Researcher: The target is a peptidyl-prolyl cis-trans isomerase, with this sequence: MDQHTGRQTAVILETSMGVIQLELYSHHAPKTCHNFSELANRGYYNGTVFHRVVADFMAQGGDPTGTGRGGRSIYGDKFEDEIHPELRFTGAGILAMANSGPNSNTSQFFLTLAPTPHLDKKHTIFGRVQEGLKVLERIGSVNVDSEDRPREPVKILKARVVEKQA

The starting design is an 82-residue minibinder: MSDDEFDRLFRTVENEDNDDWRIAIMYVILRRFLRRNPGLIYVERFYRIMKKFRKRFADNEEFQEIYKEAEELYKRAKRRAQ

Co-folded model of the target and the binder:
Amino acid sequence: MDQHTGRQTAVILETSMGVIQLELYSHHAPKTCHNFSELANRGYYNGTVFHRVVADFMAQGGDPTGTGRGGRSIYGDKFEDEIHPELRFTGAGILAMANSGPNSNTSQFFLTLAPTPHLDKKHTIFGRVQEGLKVLERIGSVNVDSEDRPREPVKILKARVVEKQA
Amino acid sequence: MSDDEFDRLFRTVENEDNDDWRIAIMYVILRRFLRRNPGLIYVERFYRIMKKFRKRFADNEEFQEIYKEAEELYKRAKRRAQ
Repeated sequence: MDQHTGRQTAVILETSMGVIQLELYSHHAPKTCHNFSELANRGYYNGTVFHRVVADFMAQGGDPTGTGRGGRSIYGDKFEDEIHPELRFTGAGILAMANSGPNSNTSQFFLTLAPTPHLDKKHTIFGRVQEGLKVLERIGSVNVDSEDRPREPVKILKARVVEKQA
Repeated sequence: MSDDEFDRLFRTVENEDNDDWRIAIMYVILRRFLRRNPGLIYVERFYRIMKKFRKRFADNEEFQEIYKEAEELYKRAKRRAQ
């Protein structure tokens, strides 16, 4: 009997453009999901921005500095990838860790806006947009500058953890 | 969607530091060309960007597929423009 999918951790991103609910894949990526949910619980993501948005590709955030070079994990430093061959970048609304190469996860994450199969096995996939895909689509369509930074900041006002029974 | 969005994507792909993301953005550009059928100038510029990275990604099969499709788009666009 498969009981591990009967309990789900979700994270609610209350953004300046609306609410996004993320389902976390704790079975596939337990260390990554623990990091993400714990950072959310600590308020680490509150006030951060989606600092890079590339149309038809992804929206990236989770860096308290907003520069794309910052962020720490709850483990103090970088941590290993949790790659599963069943999880692929097949569409919009996939939640994955940004990185600077293998096993360099900290706090930054991205949400896909379209299939990105060329990233398969390169980033830990640890969840998906469960609700709020329309909000994500609007975030993906904002005006950006020459460095793909939204001209009007798209803020995560609050990230909070919700535990659900399936 | 405007021609300015292609200009941004071209800049994004040229400036990207992560090679996997660079190839993913090249794929985004290719899919947009298939939807929008842009004129020769944009197809040629994309093809030139792809050629710039040809040696860097010589052993990358996903890149080579995008490159082949970019080349085909360029040849067809050039033929139509004559």

Where do they meet?

Modeller: The target offers a hydrophobic patch of Phe57, Met58 and Leu119, bordered by Arg52, Asp56, His118 and Lys122. The binder lays helix 2 across it, while helix 1 reaches the target's loop from Val144 to Asp148. Every structure and outcome here is computed, not measured.

Researcher: Suppose the first step introduces R31W and E62R. What happens to binding?

Modeller: Predicted binding decreases. The binder's Arg31 grazes the target's Asp56, Ala114 and Pro115, whereas tryptophan finds no lasting contact. Arg62 keeps glutamate's packing against the target's His118 and adds Pro117. Either mutation could be responsible.

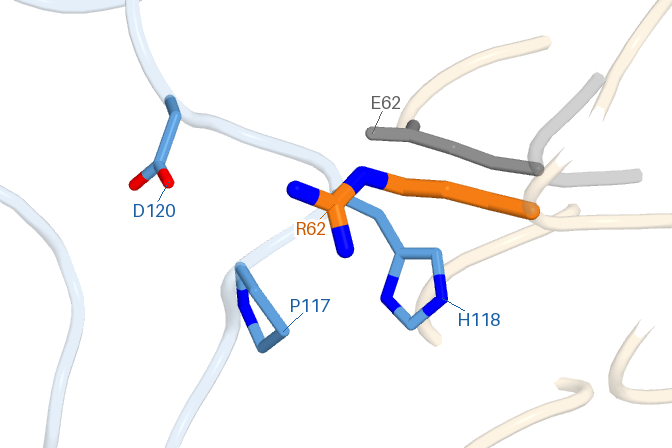
E62R beside the target's Pro117, His118 and Asp120, with the old side chain gray, the new one orange and target residues blue. In every panel, a dashed line is a polar contact in that particular model; the discussion ignores those that don't recur across predictions.

Researcher: Characterise the outcome of Y27I with R31H.

Modeller: Binding is predicted to be impaired. The binder's Tyr27 rests on the target's Pro117 and His118, but isoleucine reaches only His118. His31 has no steady partner, and the binder's Ala24 loses the target's Leu119. A flat ring may cover this rim better, though the mutations aren't separated.

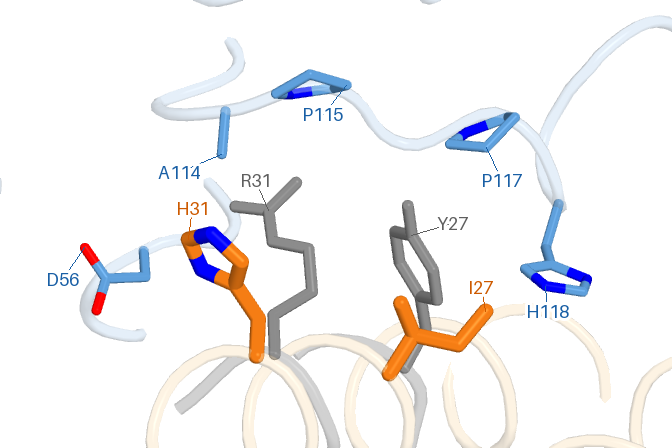
Y27I and R31H with the target's Asp56, Ala114, Pro115, Pro117 and His118.

Researcher: Imagine a version differing only by I66Y. How would its affinity compare?

Modeller: Lower, in the prediction. Ile66, on the binder's helix 4, just brushes the target's His118, while tyrosine packs against it and forms a hydrogen bond. But the binder's Ala24 trades the target's Leu119 for His118, suggesting that the added bulk disturbs how helix 2 sits.

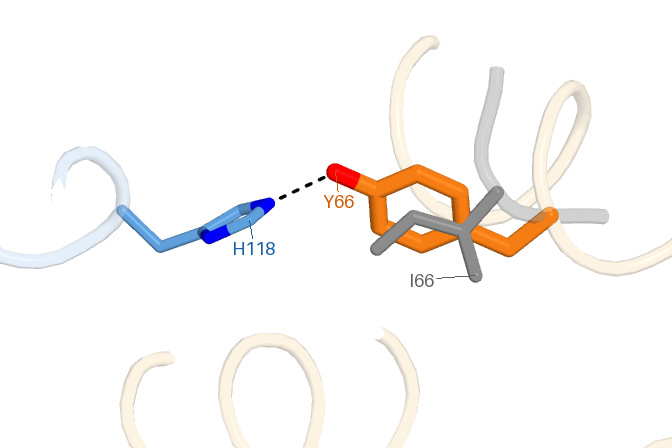
I66Y next to the target's His118.

Researcher: If we make R31K, do we lose affinity?

Modeller: No, predicted affinity holds about level. Lysine keeps the charge but gives up arginine's faint contacts with the target, so those seem to matter little here. The starting sequence remains the best design so far.

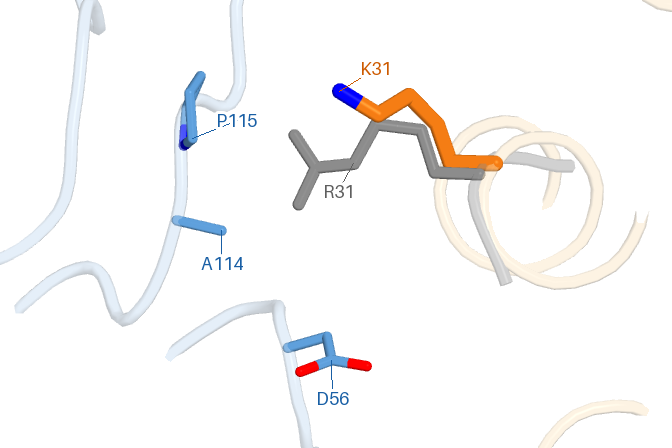
R31K near the target's Asp56, Ala114 and Pro115.

Researcher: How do D20E and E62I change affinity?

Modeller: They are predicted to lower it. The binder's Asp20 forms a salt bridge with the target's Lys122, whereas the longer glutamate only packs there. Ile62 still touches the target's His118. The binder also loses Ala24's contact with the target's Leu119 and Arg35's salt bridge to its Asp56. Neither mutation can be singled out.

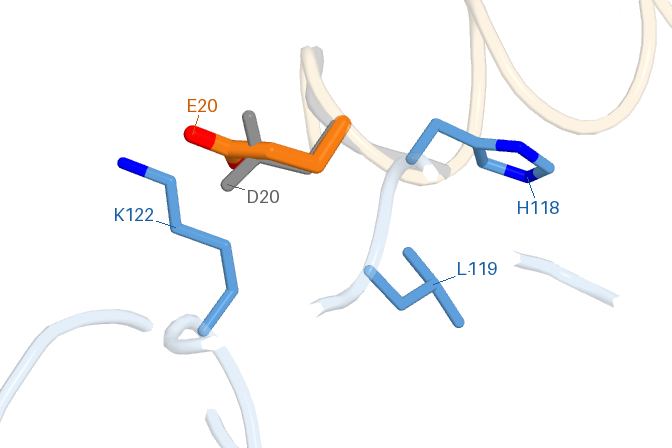
D20E with the target's His118, Leu119 and Lys122.

Researcher: Suppose we introduce Y27L and R31F. What happens?

Modeller: Predicted binding drops sharply. The complex has no reliable arrangement, so the new contacts can't be read. The binder again gives up the tyrosine covering the target's Pro117 and His118, and again changes Arg31 with it.

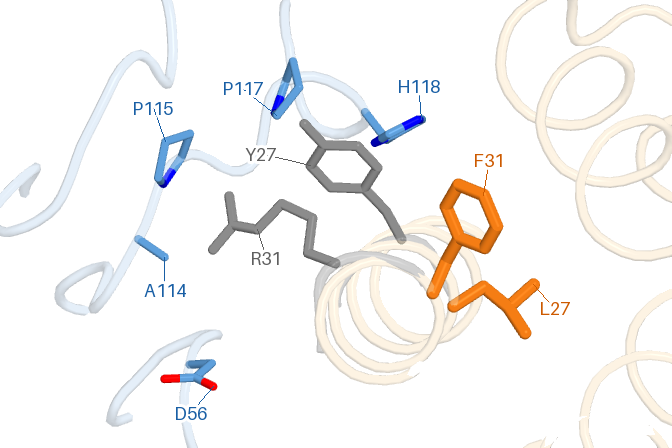
Y27L and R31F, laid onto the earlier design's pose, with the target's Asp56, Ala114, Pro115, Pro117 and His118.

Researcher: Characterise the outcome of L9Y with W21M.

Modeller: Predicted binding improves, making this the best design so far. The binder's Leu9 hardly reaches the target's Val54, while tyrosine packs against Val54 and Ala55 and hydrogen-bonds to the Ala55 backbone. The binder's Trp21 lies against the target's Phe57, Met58, Gln60, Phe110, Leu119 and His123, with a hydrogen bond to His123. Methionine retains Phe57, Met58 and Leu119.

New hydrogen bonds also join the binder's Asn18 to the target's Asn99, and its Arg31 to the target's Pro115 backbone. A smaller, flexible side chain may let the helix settle differently, but the gain belongs to the pair.

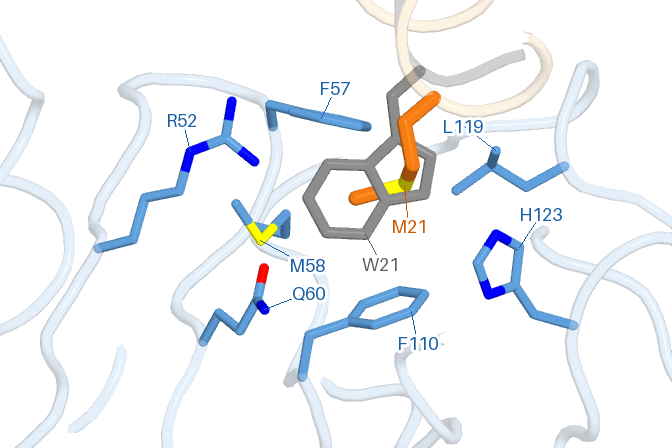
W21M among the target's Arg52, Phe57, Met58, Gln60, Phe110, Leu119 and His123.

Researcher: Imagine that design with Y9N and E62D. How would it compare?

Modeller: Its modelled affinity is lower. Asparagine loses the tyrosine's packing and hydrogen bond, while Asp62 stays against the target's His118. The binder's Thr12 leaves the target's Val54, and its Arg31 loses hydrogen bonds to the target's Asp56 and Pro115 backbones, though its Arg32 gains one to the Ala55 backbone. That fits a useful role for Tyr9 without isolating it.

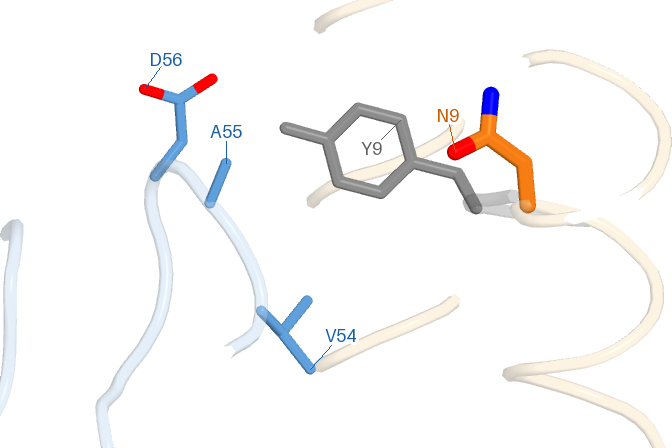
Y9N beside the target's Val54, Ala55 and Asp56.

Researcher: If we make D20G, do we lose affinity?

Modeller: Yes, predicted affinity falls steeply. Glycine has no side chain to pack or pair with the target's Lys122, and the binder's Thr12 slips off the target's Val54. Glycine's flexibility may also loosen this end of helix 2.

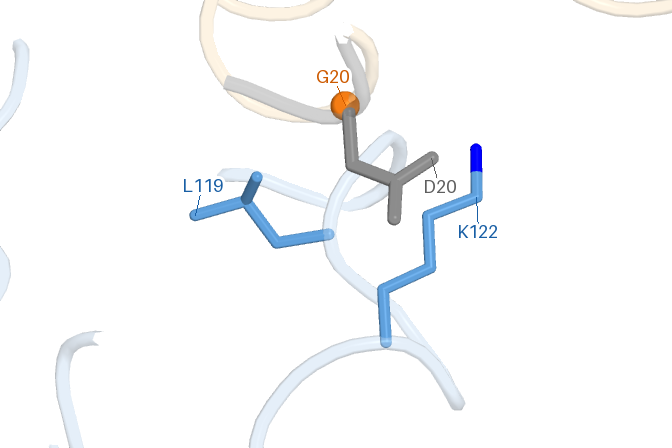
D20G near the target's Leu119 and Lys122.

Researcher: How does R8L change affinity?

Modeller: It is predicted to raise it, and this becomes the best design so far. By now the binder's Arg8 only skims the target's Val144 and Asp145. Leucine packs against the target's Ser146, and the binder's Thr12 gains packing on Asp148. A compact, helix-friendly side chain plausibly fits this loop better than a long, mobile one.

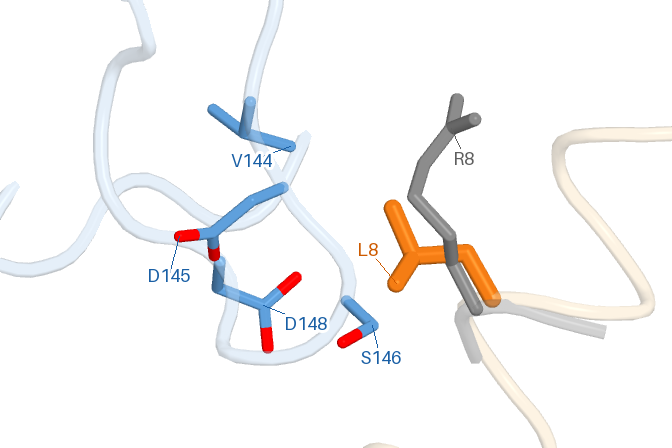
R8L with the target's Val144, Asp145, Ser146 and Asp148.

Researcher: Suppose we introduce D20N and R36D. What happens?

Modeller: Predicted binding increases, so both mutations join the best design so far. Asn20 keeps aspartate's packing against the target's Lys122 but not the salt bridge, and binder position 36 has no steady target contact either way. The contacts don't explain the gain, though the charge at 20 appears dispensable in this pairing.

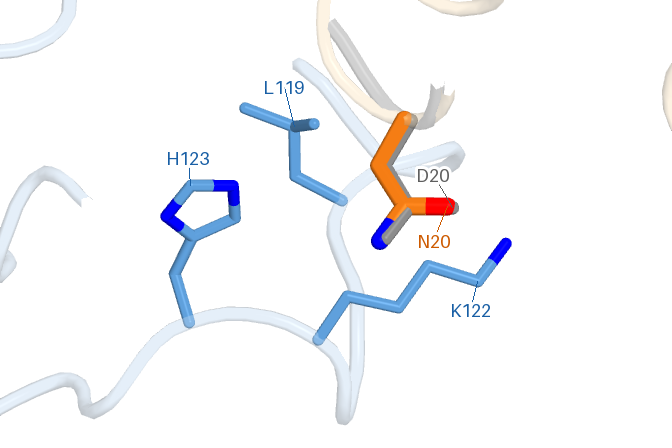
D20N with the target's Leu119, Lys122 and His123.

Researcher: Characterise the outcome of R11S.

Modeller: Essentially unchanged binding is predicted, and Arg11 stays. It packs against the target's Ser146, which serine scarcely reaches, and the binder's Ile66 also loses the target's His118. Both contacts look peripheral.

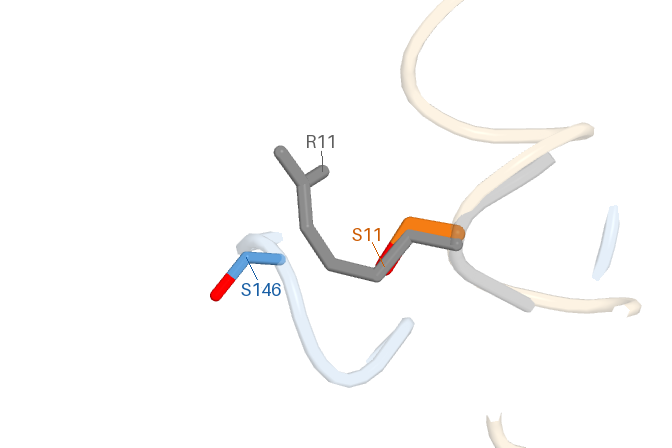
R11S beside the target's Ser146.

Researcher: Imagine a version with E16D and N20Q. How would it compare?

Modeller: Its predicted affinity is much lower. Asp16, in a binder loop, preserves glutamate's salt bridge to the target's Arg52, and Gln20 still packs against the target's Lys122. The contacts offer no explanation, although one side chain shortens and the other lengthens, which could strain the fit.

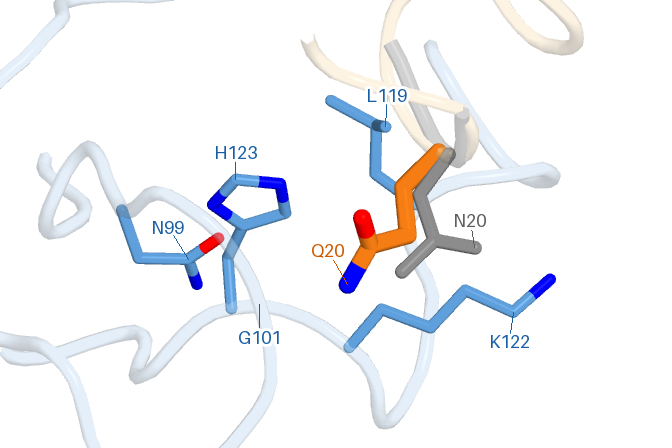
N20Q with the target's Asn99, Gly101, Leu119, Lys122 and His123.

Researcher: If we make I25V and Y27R, do we lose affinity?

Modeller: Yes, the predicted loss is large, with no dependable placement of the binder. The pair trims Ile25, which rests on the target's Phe57, and puts a charge in place of the ring on the target's Pro117 and His118. Either could undermine the packing of helix 2.

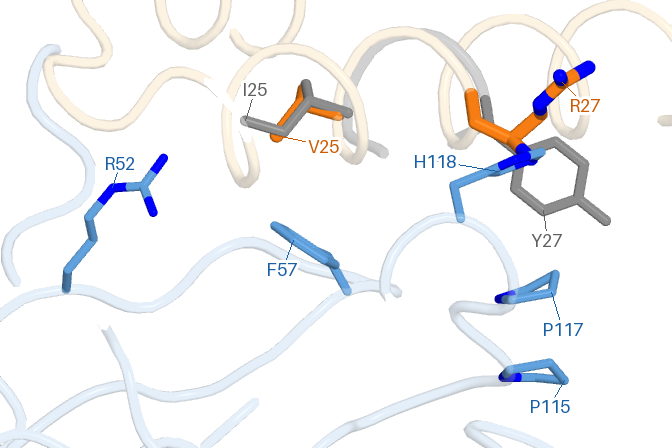
Y27R and I25V with the target's Arg52, Phe57, Pro115, Pro117 and His118.

Researcher: How do E5Q and R56K change affinity?

Modeller: The prediction leaves it about the same, so neither is kept. Glutamine removes the binder's Glu5 charge near the target's like-charged Asp56 and grazes Ala55, while the binder's Tyr9 gains a hydrogen bond to Asp56. The binder's own position 56 has no lasting target contact with either residue. That repulsion seems to cost little.

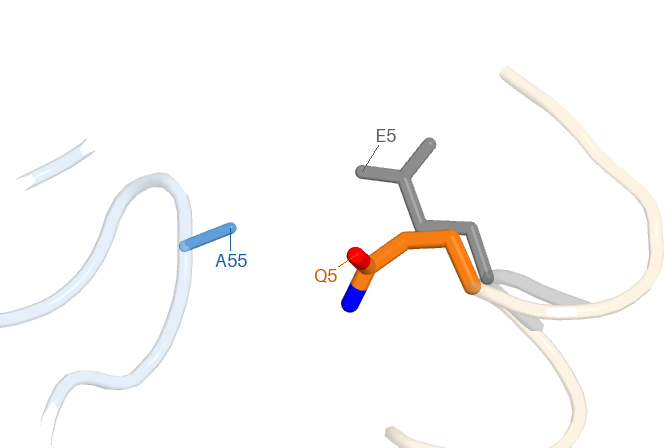
E5Q near the target's Ala55.

Researcher: Suppose we introduce E16D alone. What happens?

Modeller: Predicted binding decreases. The salt bridge to the target's Arg52 survives, but the binder's Met21 loses the target's His123. The shorter acid may hold its partner at the expense of nearby packing. The fall is smaller than with N20Q included, suggesting that glutamine carries its own cost.

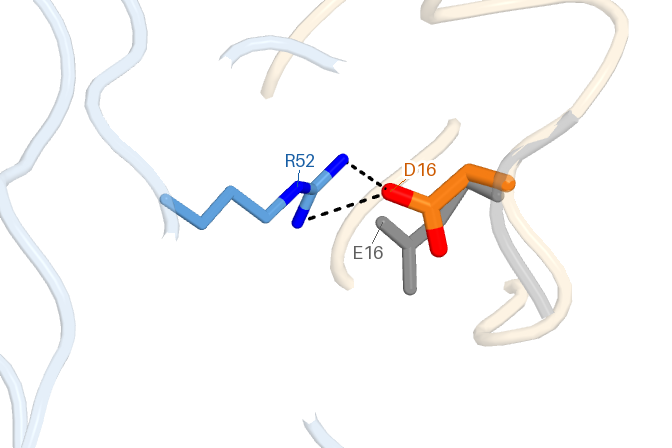
E16D facing the target's Arg52.

Researcher: Characterise the outcome of N15R.

Modeller: Predicted binding is roughly unchanged, and Asn15 stays. It has no steady partner, whereas arginine packs against the target's Glu147. Meanwhile the binder's Arg11 loses the target's Ser146, so one edge contact may simply replace another.

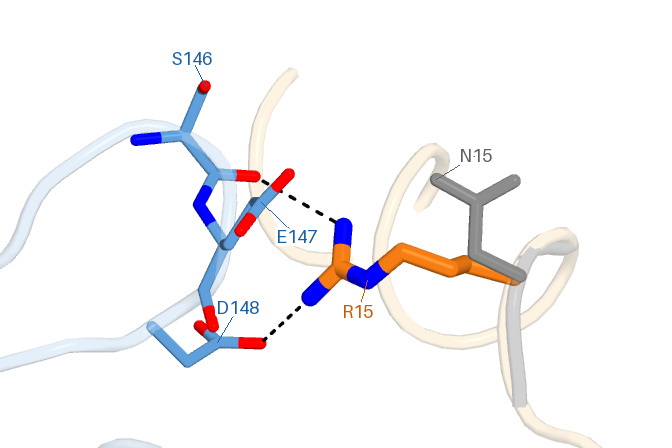
N15R with the target's Ser146, Glu147 and Asp148.

Researcher: Imagine a version with I23Q and A24W. How would it compare?

Modeller: Its predicted affinity is far lower, and no convincing pose emerges. The binder's Ile23 normally packs against the target's His118, and its Ala24 against Phe57 and Leu119. Tryptophan probably crowds the space alanine fits, though losing the hydrophobic isoleucine may contribute.

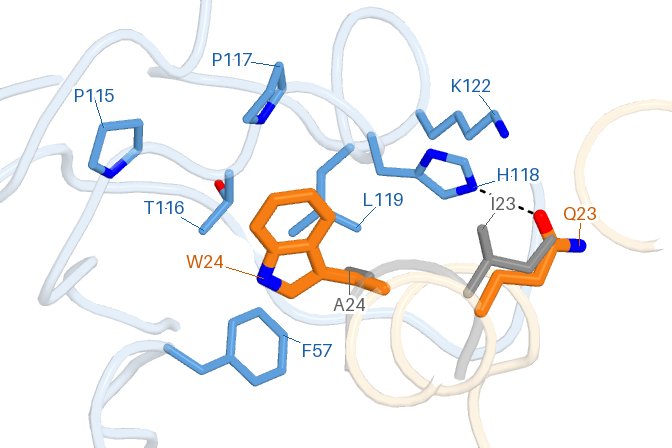
A24W and I23Q with the target's Phe57, Pro115, Thr116, Pro117, His118, Leu119 and Lys122.

Researcher: Which design is best overall?

Modeller: The one carrying R8L, L9Y, D20N, W21M and R36D. It has a confidently modelled interface and is predicted to bind far better than the start. Its sequence is: MSDDEFDLYFRTVENEDNDNMRIAIMYVILRRFLRDNPGLIYVERFYRIMKKFRKRFADNEEFQEIYKEAEELYKRAKRRAQ

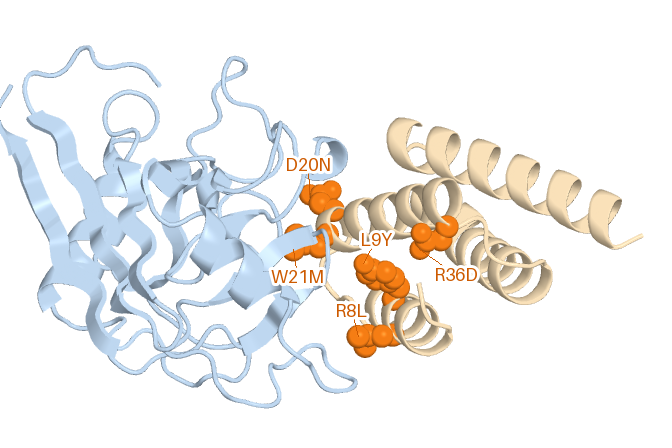
The final complex, with the target pale blue, the binder pale orange and side chains that differ from the start as orange spheres.

Researcher: What does this target want from a binder?

Modeller: The predictions favor a closely fitted, hydrophobic face on the binder's helix 2. Met21, a small Ala24, Ile25 and Val28 gather around the target's Phe57, while Ile23 and the Tyr27 ring meet its His118 rim. Position 20 does best with a short polar side chain against the target's Lys122.

On helix 1, they favor Leu8 against the target's Ser146 and Tyr9 over its Val54 and Ala55. Polar anchors complete the fit: the binder's Thr12 meets the target's Asp148, Glu16 its Arg52, Asn18 its Asn99, and Arg31 and Arg32 its Asp56.

They disfavor glycine at binder position 20, a shorter acid at 16 and tyrosine at 66. On evidence from paired mutations only, they also argue against lengthening 20, enlarging 24, putting a ring at 31, or replacing Tyr9 or Tyr27. Extra contacts at the edge bring no predicted benefit when existing packing gives way.